The target is the molybdopterin synthase sulfur carrier subunit from spiders of the Araneoidea, and the binder is a nanobody. The site is a hydrophobic patch of strands and loops with polar residues around it.

Target sequence: MQEDKVCVKLLFFAKAREVMGKHEMDVLFSPGPYDSKTLRHKVLNSCKDLMPIAESFILALNEEYTDNMTEFSLKDKDEIAVIPPLSGG

Starting nanobody: QVQLVESGGGLVQAGGSLRLSCAASGRTFSKYVIGWFRQAPGKEREIVGAIRLSKGSTYYADSVRGRVTISRDYAQNTVYLQMNSLKPEDTAVYYCAAMPPFVPGLWYHAEMYEYWGQGTQVTVSS

Structure prediction before any mutation:
């Protein structure tokens, strides 16, 4: 019955991958609700190695940027991309 | 984890055609974006194009517009880069790379690609 958490996958790109030392990790988060700011804080609390880029990374939930969303909930197997500023291609 | 191996490079005359292959091994091939990049001597690596494997959507750099086609073969876990009307300036080492998962608007950024092949040389003579 009561599992108050969902298992989501964090994906780390570029500088975020470098500071975390890994490409991805599974984490247990409450399902929400969230907005972009509260999800960012949740990710930072779970991933302290992200602090060097804490003010500059953005998040995408299942291939949609969270800054384009007003309120959302997380589900099992959701994917959250952690995207730092990129220097160009 | 995925491993990528390019093949099909070689010497070709200007105006000719060449097809490169990117063979992937790994259990989650269909979830990736496969991008093709190239790097000429002394130049920065640049995007050629990409394909979102789950949907088949393709994306192309302006520098190759109208001259390349990216396709996929799920049965062989292979992505192809068909290049036509080749020019000497297309001479470069060509790399395939994988970005898991697709992030809209970022397909052209090499920094988003996690896995890279070893590269295959394409030389276009005049």
């Amino acid at each position: 019955m009561q599992e108050d958490k969902v298992c989501v996958k964090l994906l780390f790109f570029a500088k975020a991958r470098e500071v975390m030392g890994k490409h991805e990790m599974d984490v247990l988060f409450s399902p929400g609700p969230y907005d972009s700011k509260t999800l960012r804080h949740k990710v930072l609390n779970s991933c302290k190695d992200l602090m060097p880029i804490a003010e500059s990374f953005i998040l995408a939930l299942n291939e949609e940027y969270t800054d384009n969303m007003t309120e959302f909930s997380l589900k099992d197997k959701d994917e959250i991309a952690v995207i730092p500023p990129l220097s160009g291609g | 984890q995925v491993q990528l191996v390019e093949s099909g490079g070689g010497l070709v005359q200007a105006g000719g055609s060449l097809r490169l292959s990117c063979a992937a091994s790994g259990r989650t091939f269909s979830k990736y974006v496969i991008g093709w990049f190239r790097q000429a001597p002394g130049k920065e690596r640049e995007i050629v194009g990409a394909i979102r494997l789950s949907k088949g959507s393709t994306y192309y750099a302006d520098s190759v517009r109208g001259r390349v086609t990216i396709s996929r073969d799920y049965a062989q876990n292979t992505v192809y880069l068909q290049m036509n009307s080749l020019k000497p300036e297309d001479t470069a080492v060509y790399y395939c790379a994988a970005m898991p998962p697709f992030v809209p608007g970022l397909w052209y950024h090499a920094e988003m690609y996690e896995y890279w092949g070893q590269g295959t040389q394409v030389t276009v003579s005049s």

Numbering runs sequentially along each chain, not by an antibody scheme. The nanobody starts out relying mostly on its CDR3 loop, which meets target Leu11, Phe13 and Ile83 in the strands and His23, Glu63, Tyr65, Leu86 and Ser87 in the loops. Every structure and binding change here is computed, and none has been confirmed by measurement. Each mutant is made from and compared with the best design so far, the incumbent.

## Tyrosine at 52

Binder Arg52, in CDR2, forms a salt bridge with target Glu63. Is tyrosine in place of Arg52 likely to strengthen binding? No, it probably weakens it. The mutant has no reliable pose, though losing the positive charge opposite Glu63 is a plausible cause.

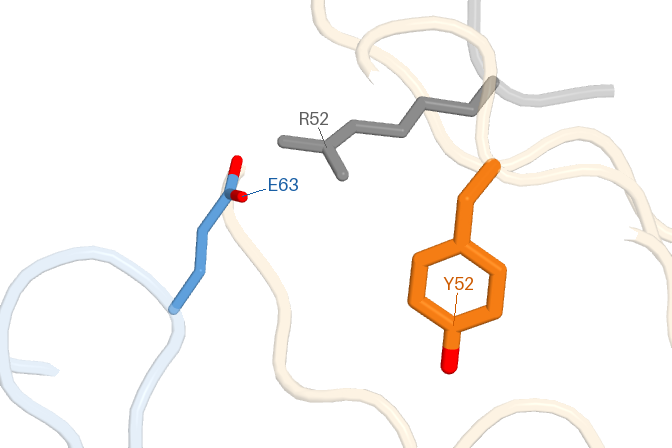
Tyrosine in place of Arg52 near target Glu63, with the old side chain gray, the new one orange and target residues blue. In every panel, a dashed line is a polar contact in that particular model; the description keeps to bonds found in a majority of the models.

## Arginine at 104

In CDR3, Pro104 rests against target Glu63 and makes a backbone hydrogen bond to target Tyr65. Does arginine in place of Pro104 weaken the interaction? Yes, it is predicted to. The new contacts are uncertain, but proline's rigidity may matter more here than a charge that could pair with Glu63.

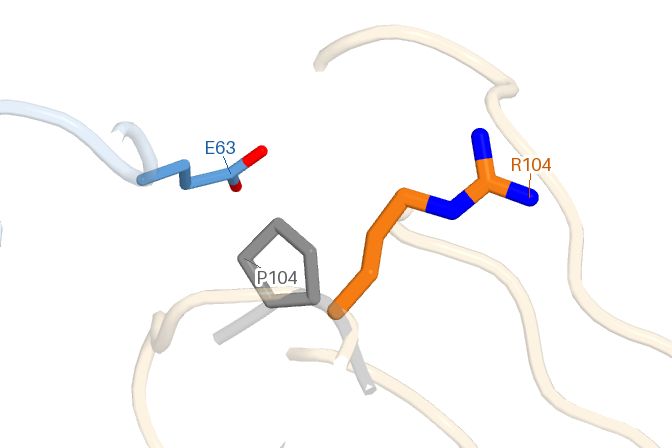
Arginine in place of Pro104, with target Glu63.

## Phenylalanine at 112

Binder Met112 lies against target Phe13 and Leu86. In the model, does phenylalanine in place of Met112 tighten or loosen the complex? It loosens it, and no dependable pose emerges. A rigid ring may fit poorly where flexible methionine can adapt.

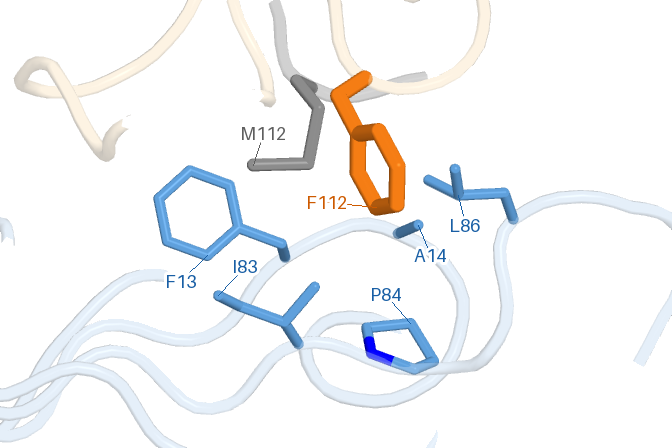
Phenylalanine in place of Met112, with target Phe13, Ala14, Ile83, Pro84 and Leu86.

## Aspartate at 113

Binder Tyr113 has no consistent contact with the target. Is aspartate in place of Tyr113 likely to strengthen binding? No, it probably weakens it. The pose is uncertain and contacts offer no explanation, although the tyrosine might support CDR3's own shape.

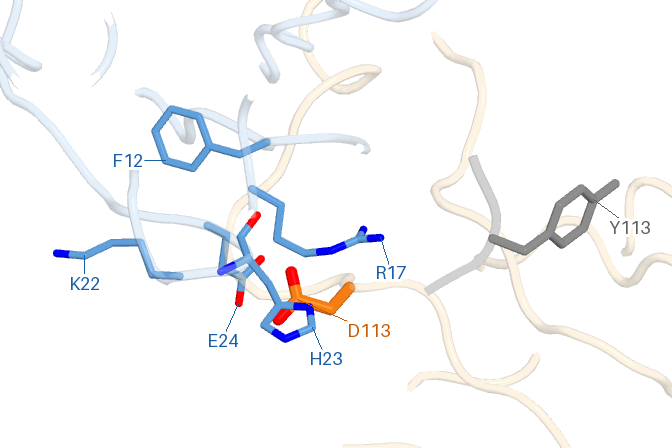
Aspartate in place of Tyr113, laid onto the incumbent's pose, with target Phe12, Arg17, Lys22, His23 and Glu24.

## Glycine at 52

Does glycine in place of Arg52, the partner of target Glu63, weaken the interaction? Yes, the predicted interaction is weaker, and the mutant cannot be placed with confidence. Both a large and a tiny neutral residue fall short here, which suggests that the salt bridge matters.

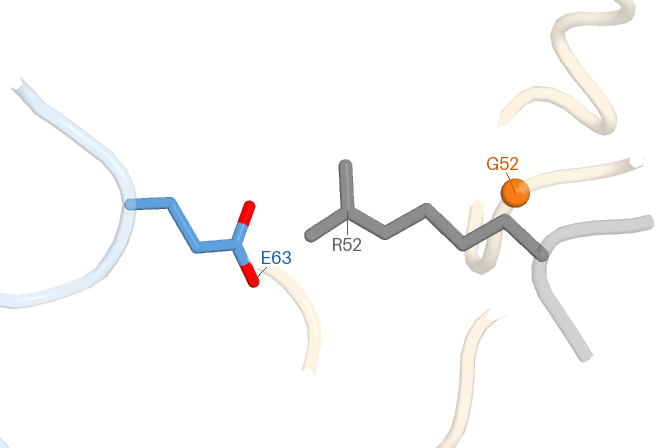
Glycine in place of Arg52, with target Glu63.

## Aspartate at 112

Does aspartate in place of Met112, which touches target Phe13 and Leu86, tighten or loosen the modelled complex? It loosens it. There is no trustworthy pose to inspect, but burying a charge against those hydrophobic side chains would probably be costly.

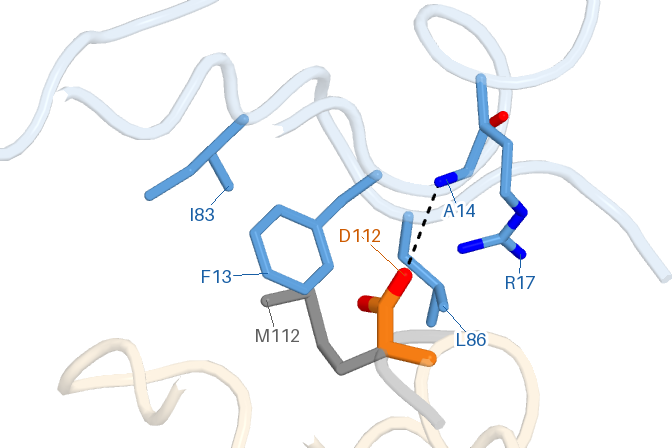
Aspartate in place of Met112, with target Phe13, Ala14, Arg17, Ile83 and Leu86.

## Leucine at 113

Is leucine in place of Tyr113, which makes no lasting target contact, likely to strengthen binding? No, it probably weakens it. The pose is again unresolved, but hydrophobicity alone seems unable to stand in for the tyrosine.

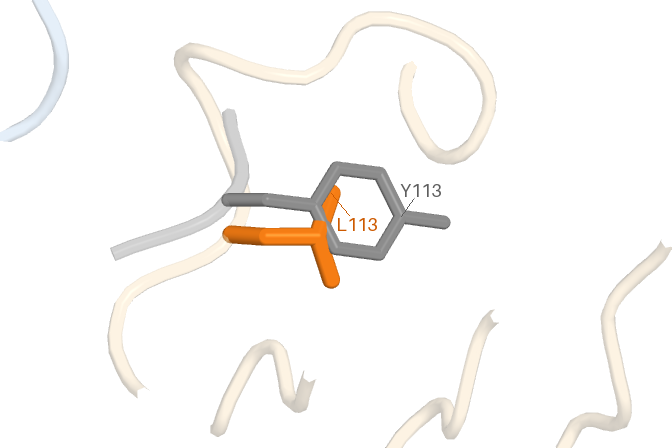
Leucine in place of Tyr113, with no target residue close enough to draw.

## Aspartate at 114

Binder Glu114 leans on target His23 and hydrogen-bonds to it. Does aspartate in place of Glu114 weaken the interaction? No, the predicted interaction is essentially unaffected. The shorter acid keeps those contacts and adds a salt bridge to target Arg17, perhaps offset by the cost of shedding water. The starting design remains the incumbent.

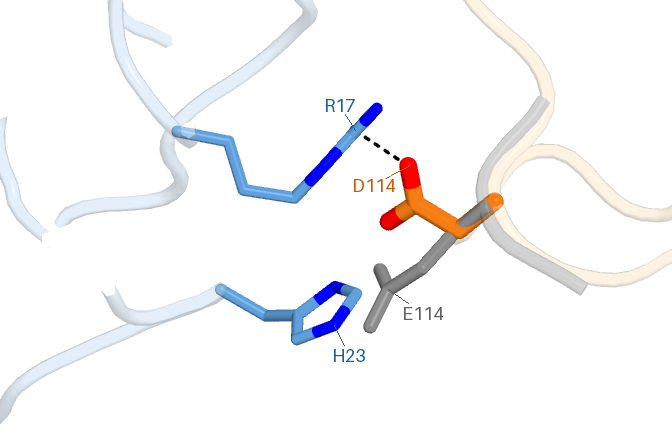
Aspartate in place of Glu114, with target Arg17 and His23.

## Valine at 101

Binder Pro101 touches target Leu11. In the model, does valine in place of Pro101 tighten or loosen the complex? It tightens it greatly, and this mutant becomes the incumbent.

Val101 keeps Leu11 and also reaches target Phe13 and Glu63. Nearby, binder Pro100 now settles against Phe13, and binder Pro104 against target Tyr65. A branched hydrophobic side chain on a freer backbone probably lets this whole stretch sit closer to the target.

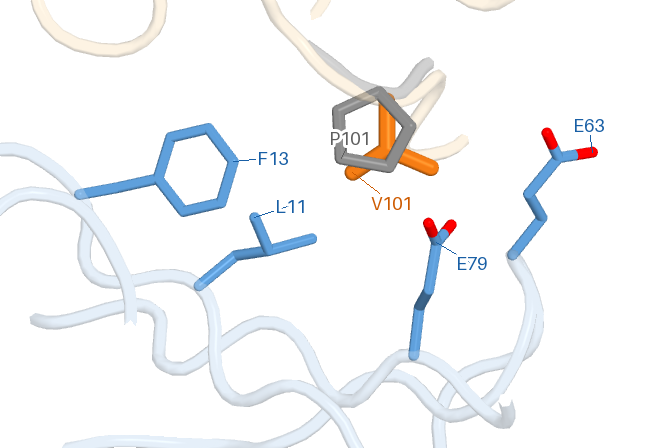
Valine in place of Pro101, with target Leu11, Phe13, Glu63 and Glu79.

## Leucine at 113, alongside Val101

In the new incumbent, Tyr113 just grazes target Arg17. Is leucine in place of Tyr113 likely to strengthen binding now? No, it probably weakens it severely. Leu113 has no stable target contact. Losing so faint a touch hardly explains the drop, which again hints at a role in supporting the loop.

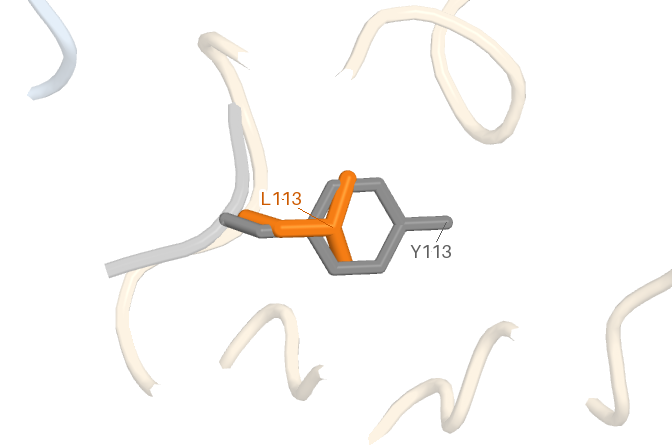
Leucine in place of Tyr113, with no target residue within drawing range.

## Isoleucine at 111

Binder Glu111 lies against target Leu86 and Ser87, hydrogen-bonding to the serine's backbone and side chain. Does isoleucine in place of Glu111 weaken the interaction? Yes, according to the prediction. Ile111 contacts target Ala14 and Leu86, but that packing apparently cannot repay the lost hydrogen bonds.

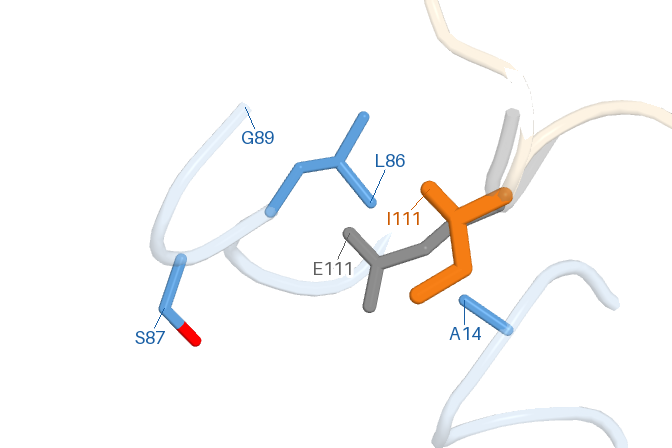
Isoleucine in place of Glu111, with target Ala14, Leu86, Ser87 and Gly89.

## Serine at 114

Binder Glu114 now touches target Arg17 and His23, with a hydrogen bond to the histidine. Does serine in place of Glu114 tighten or loosen the modelled complex? It tightens it, and Ser114 joins Val101 in the incumbent.

Serine gives up His23 and hydrogen-bonds to Arg17. Since aspartate brings no gain in the starting design despite its salt bridge, a small neutral side chain may simply be easier to accommodate here than an acid.

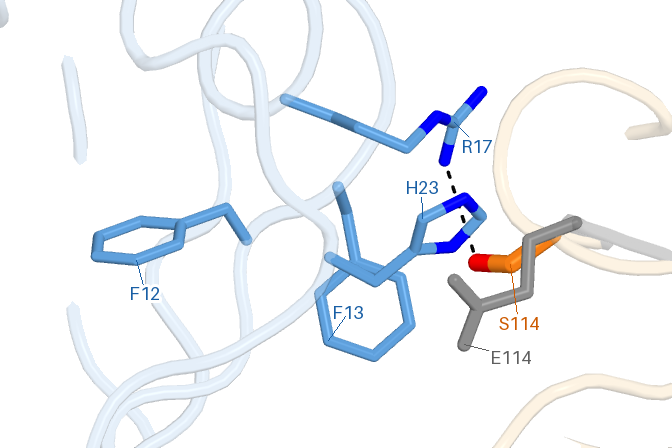
Serine in place of Glu114, with target Phe12, Phe13, Arg17 and His23.

## Valine at 109

Binder His109 sits against target Leu86 and Gly89. Is valine in place of His109 likely to strengthen binding? No, it is probably neutral, and the incumbent stays. Val109 only brushes Leu86, suggesting that the histidine's packing contributes little.

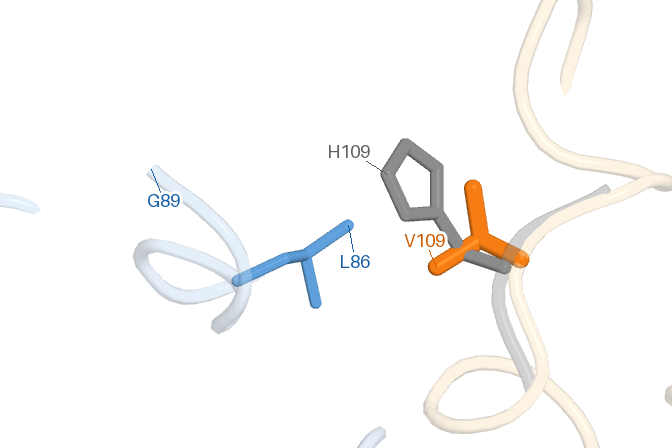
Valine in place of His109, with target Leu86 and Gly89.

## Aspartate at 105

Binder Gly105 makes no persistent target contact. Does aspartate in place of Gly105 weaken the interaction? Yes, the computed interaction is weaker. Asp105 finds no steady partner either, so the cause may lie within the loop, where glycine can adopt backbone angles that strain other residues.

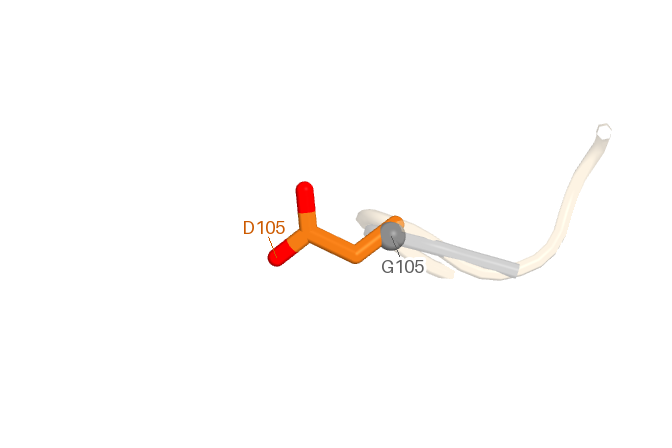
Aspartate in place of Gly105, with no target residue near enough to show.

## Arginine at 100

Binder Pro100 rests on target Phe13. In the model, does arginine in place of Pro100 tighten or loosen the complex? It tightens it, and Arg100 is carried forward with Val101 and Ser114.

The arginine lies along target Leu11 and Phe13 and forms salt bridges with target Glu24 and Glu79. Its long hydrocarbon stem and charged tip seem well matched to a hydrophobic patch bordered by acids. Elsewhere, binder Val101 and Phe102 stop packing against target Glu63, Phe102 gains a backbone hydrogen bond to it, and binder Tyr115 gains a hydrogen bond to target His23.

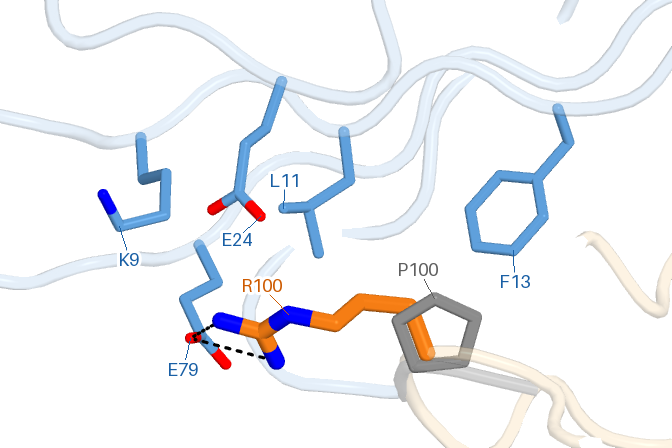
Arginine in place of Pro100, with target Lys9, Leu11, Phe13, Glu24 and Glu79.

## Valine at 104

Binder Pro104 now presses against target Tyr65 and keeps its backbone hydrogen bond there. Is valine in place of Pro104 likely to strengthen binding? No, it probably weakens it a great deal.

Val104 has no steady hold on the target. Binder Arg100 loses target Phe13, binder Val101 loses target Leu11, and binder Phe102 trades its backbone hydrogen bond to target Glu63 for packing. As with the earlier arginine replacement here, the likely problem is losing a proline that organizes the loop.

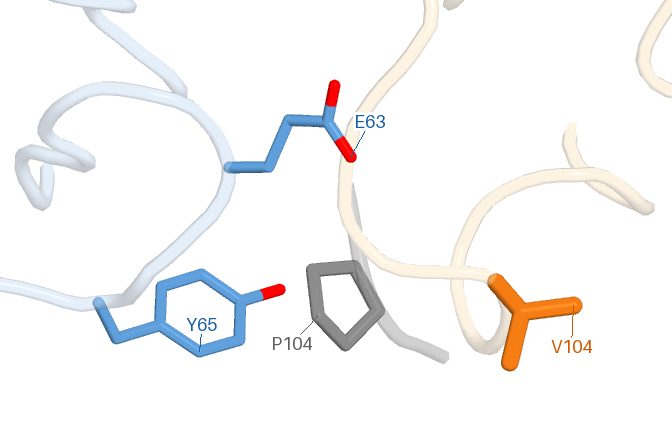
Valine in place of Pro104, with target Glu63 and Tyr65.

## Aspartate at 105, alongside Arg100

Binder Gly105 still lacks a regular target contact. Does aspartate in place of Gly105 weaken the interaction in this incumbent? Yes, it is again predicted to. Asp105 remains without a partner, while binder Val101 regains target Glu63 and binder Tyr115 loses its hydrogen bond to target His23. These indirect changes would fit a shift in the loop's shape.

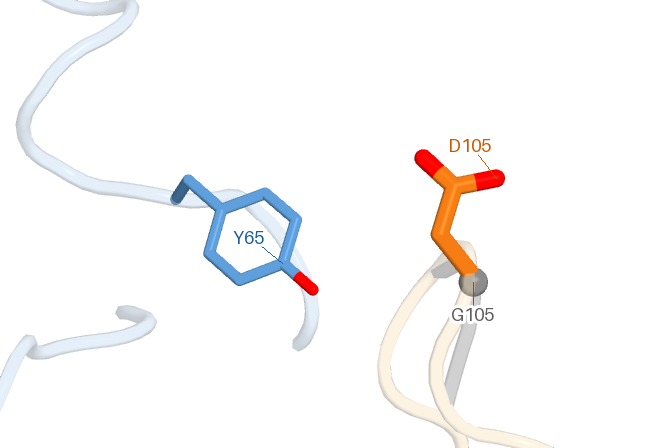
Aspartate in place of Gly105, with target Tyr65.

## What the predictions favor

The best design has arginine in place of Pro100, valine in place of Pro101 and serine in place of Glu114. It is predicted to bind far better than the starting nanobody, with a confidently modelled interface.

Final nanobody: QVQLVESGGGLVQAGGSLRLSCAASGRTFSKYVIGWFRQAPGKEREIVGAIRLSKGSTYYADSVRGRVTISRDYAQNTVYLQMNSLKPEDTAVYYCAAMRVFVPGLWYHAEMYSYWGQGTQVTVSS

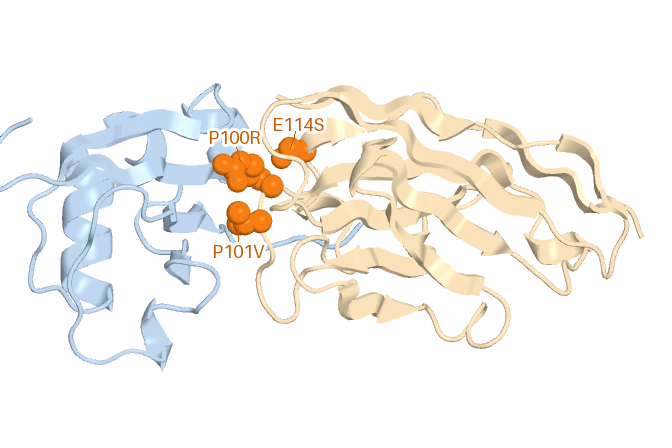
The whole final complex, with the target pale blue, the binder pale orange and the side chains that differ from the start as orange spheres.

The predictions favor a CDR3 that covers the target's hydrophobic patch with aliphatic side chains. Binder Val101 covers target Leu11 and Phe13, binder Val103 meets target Tyr65 and Ile83, and binder Leu106 and Met112 share target Ile83 and Leu86, with the methionine also reaching Phe13.

Around that patch, they favor positive charges facing the target's acids: binder Arg100 with Glu24 and Glu79, Arg52 with Glu63, and Lys31 of CDR1, never varied here, with Glu79. Binder Glu111 and Tyr115 supply hydrogen bonds to target Ser87 and His23, respectively. Position 114 does best with small, neutral serine, although its bond to target Arg17 is not among the final contacts, and position 109 accepts histidine or valine.

The predictions argue against removing the charge at binder position 52, putting phenylalanine or aspartate at 112, and trading the hydrogen bonds at 111 for hydrophobic packing. They also favor keeping Pro104, Gly105 and Tyr113, which probably shape the loop even where they have little contact with the target.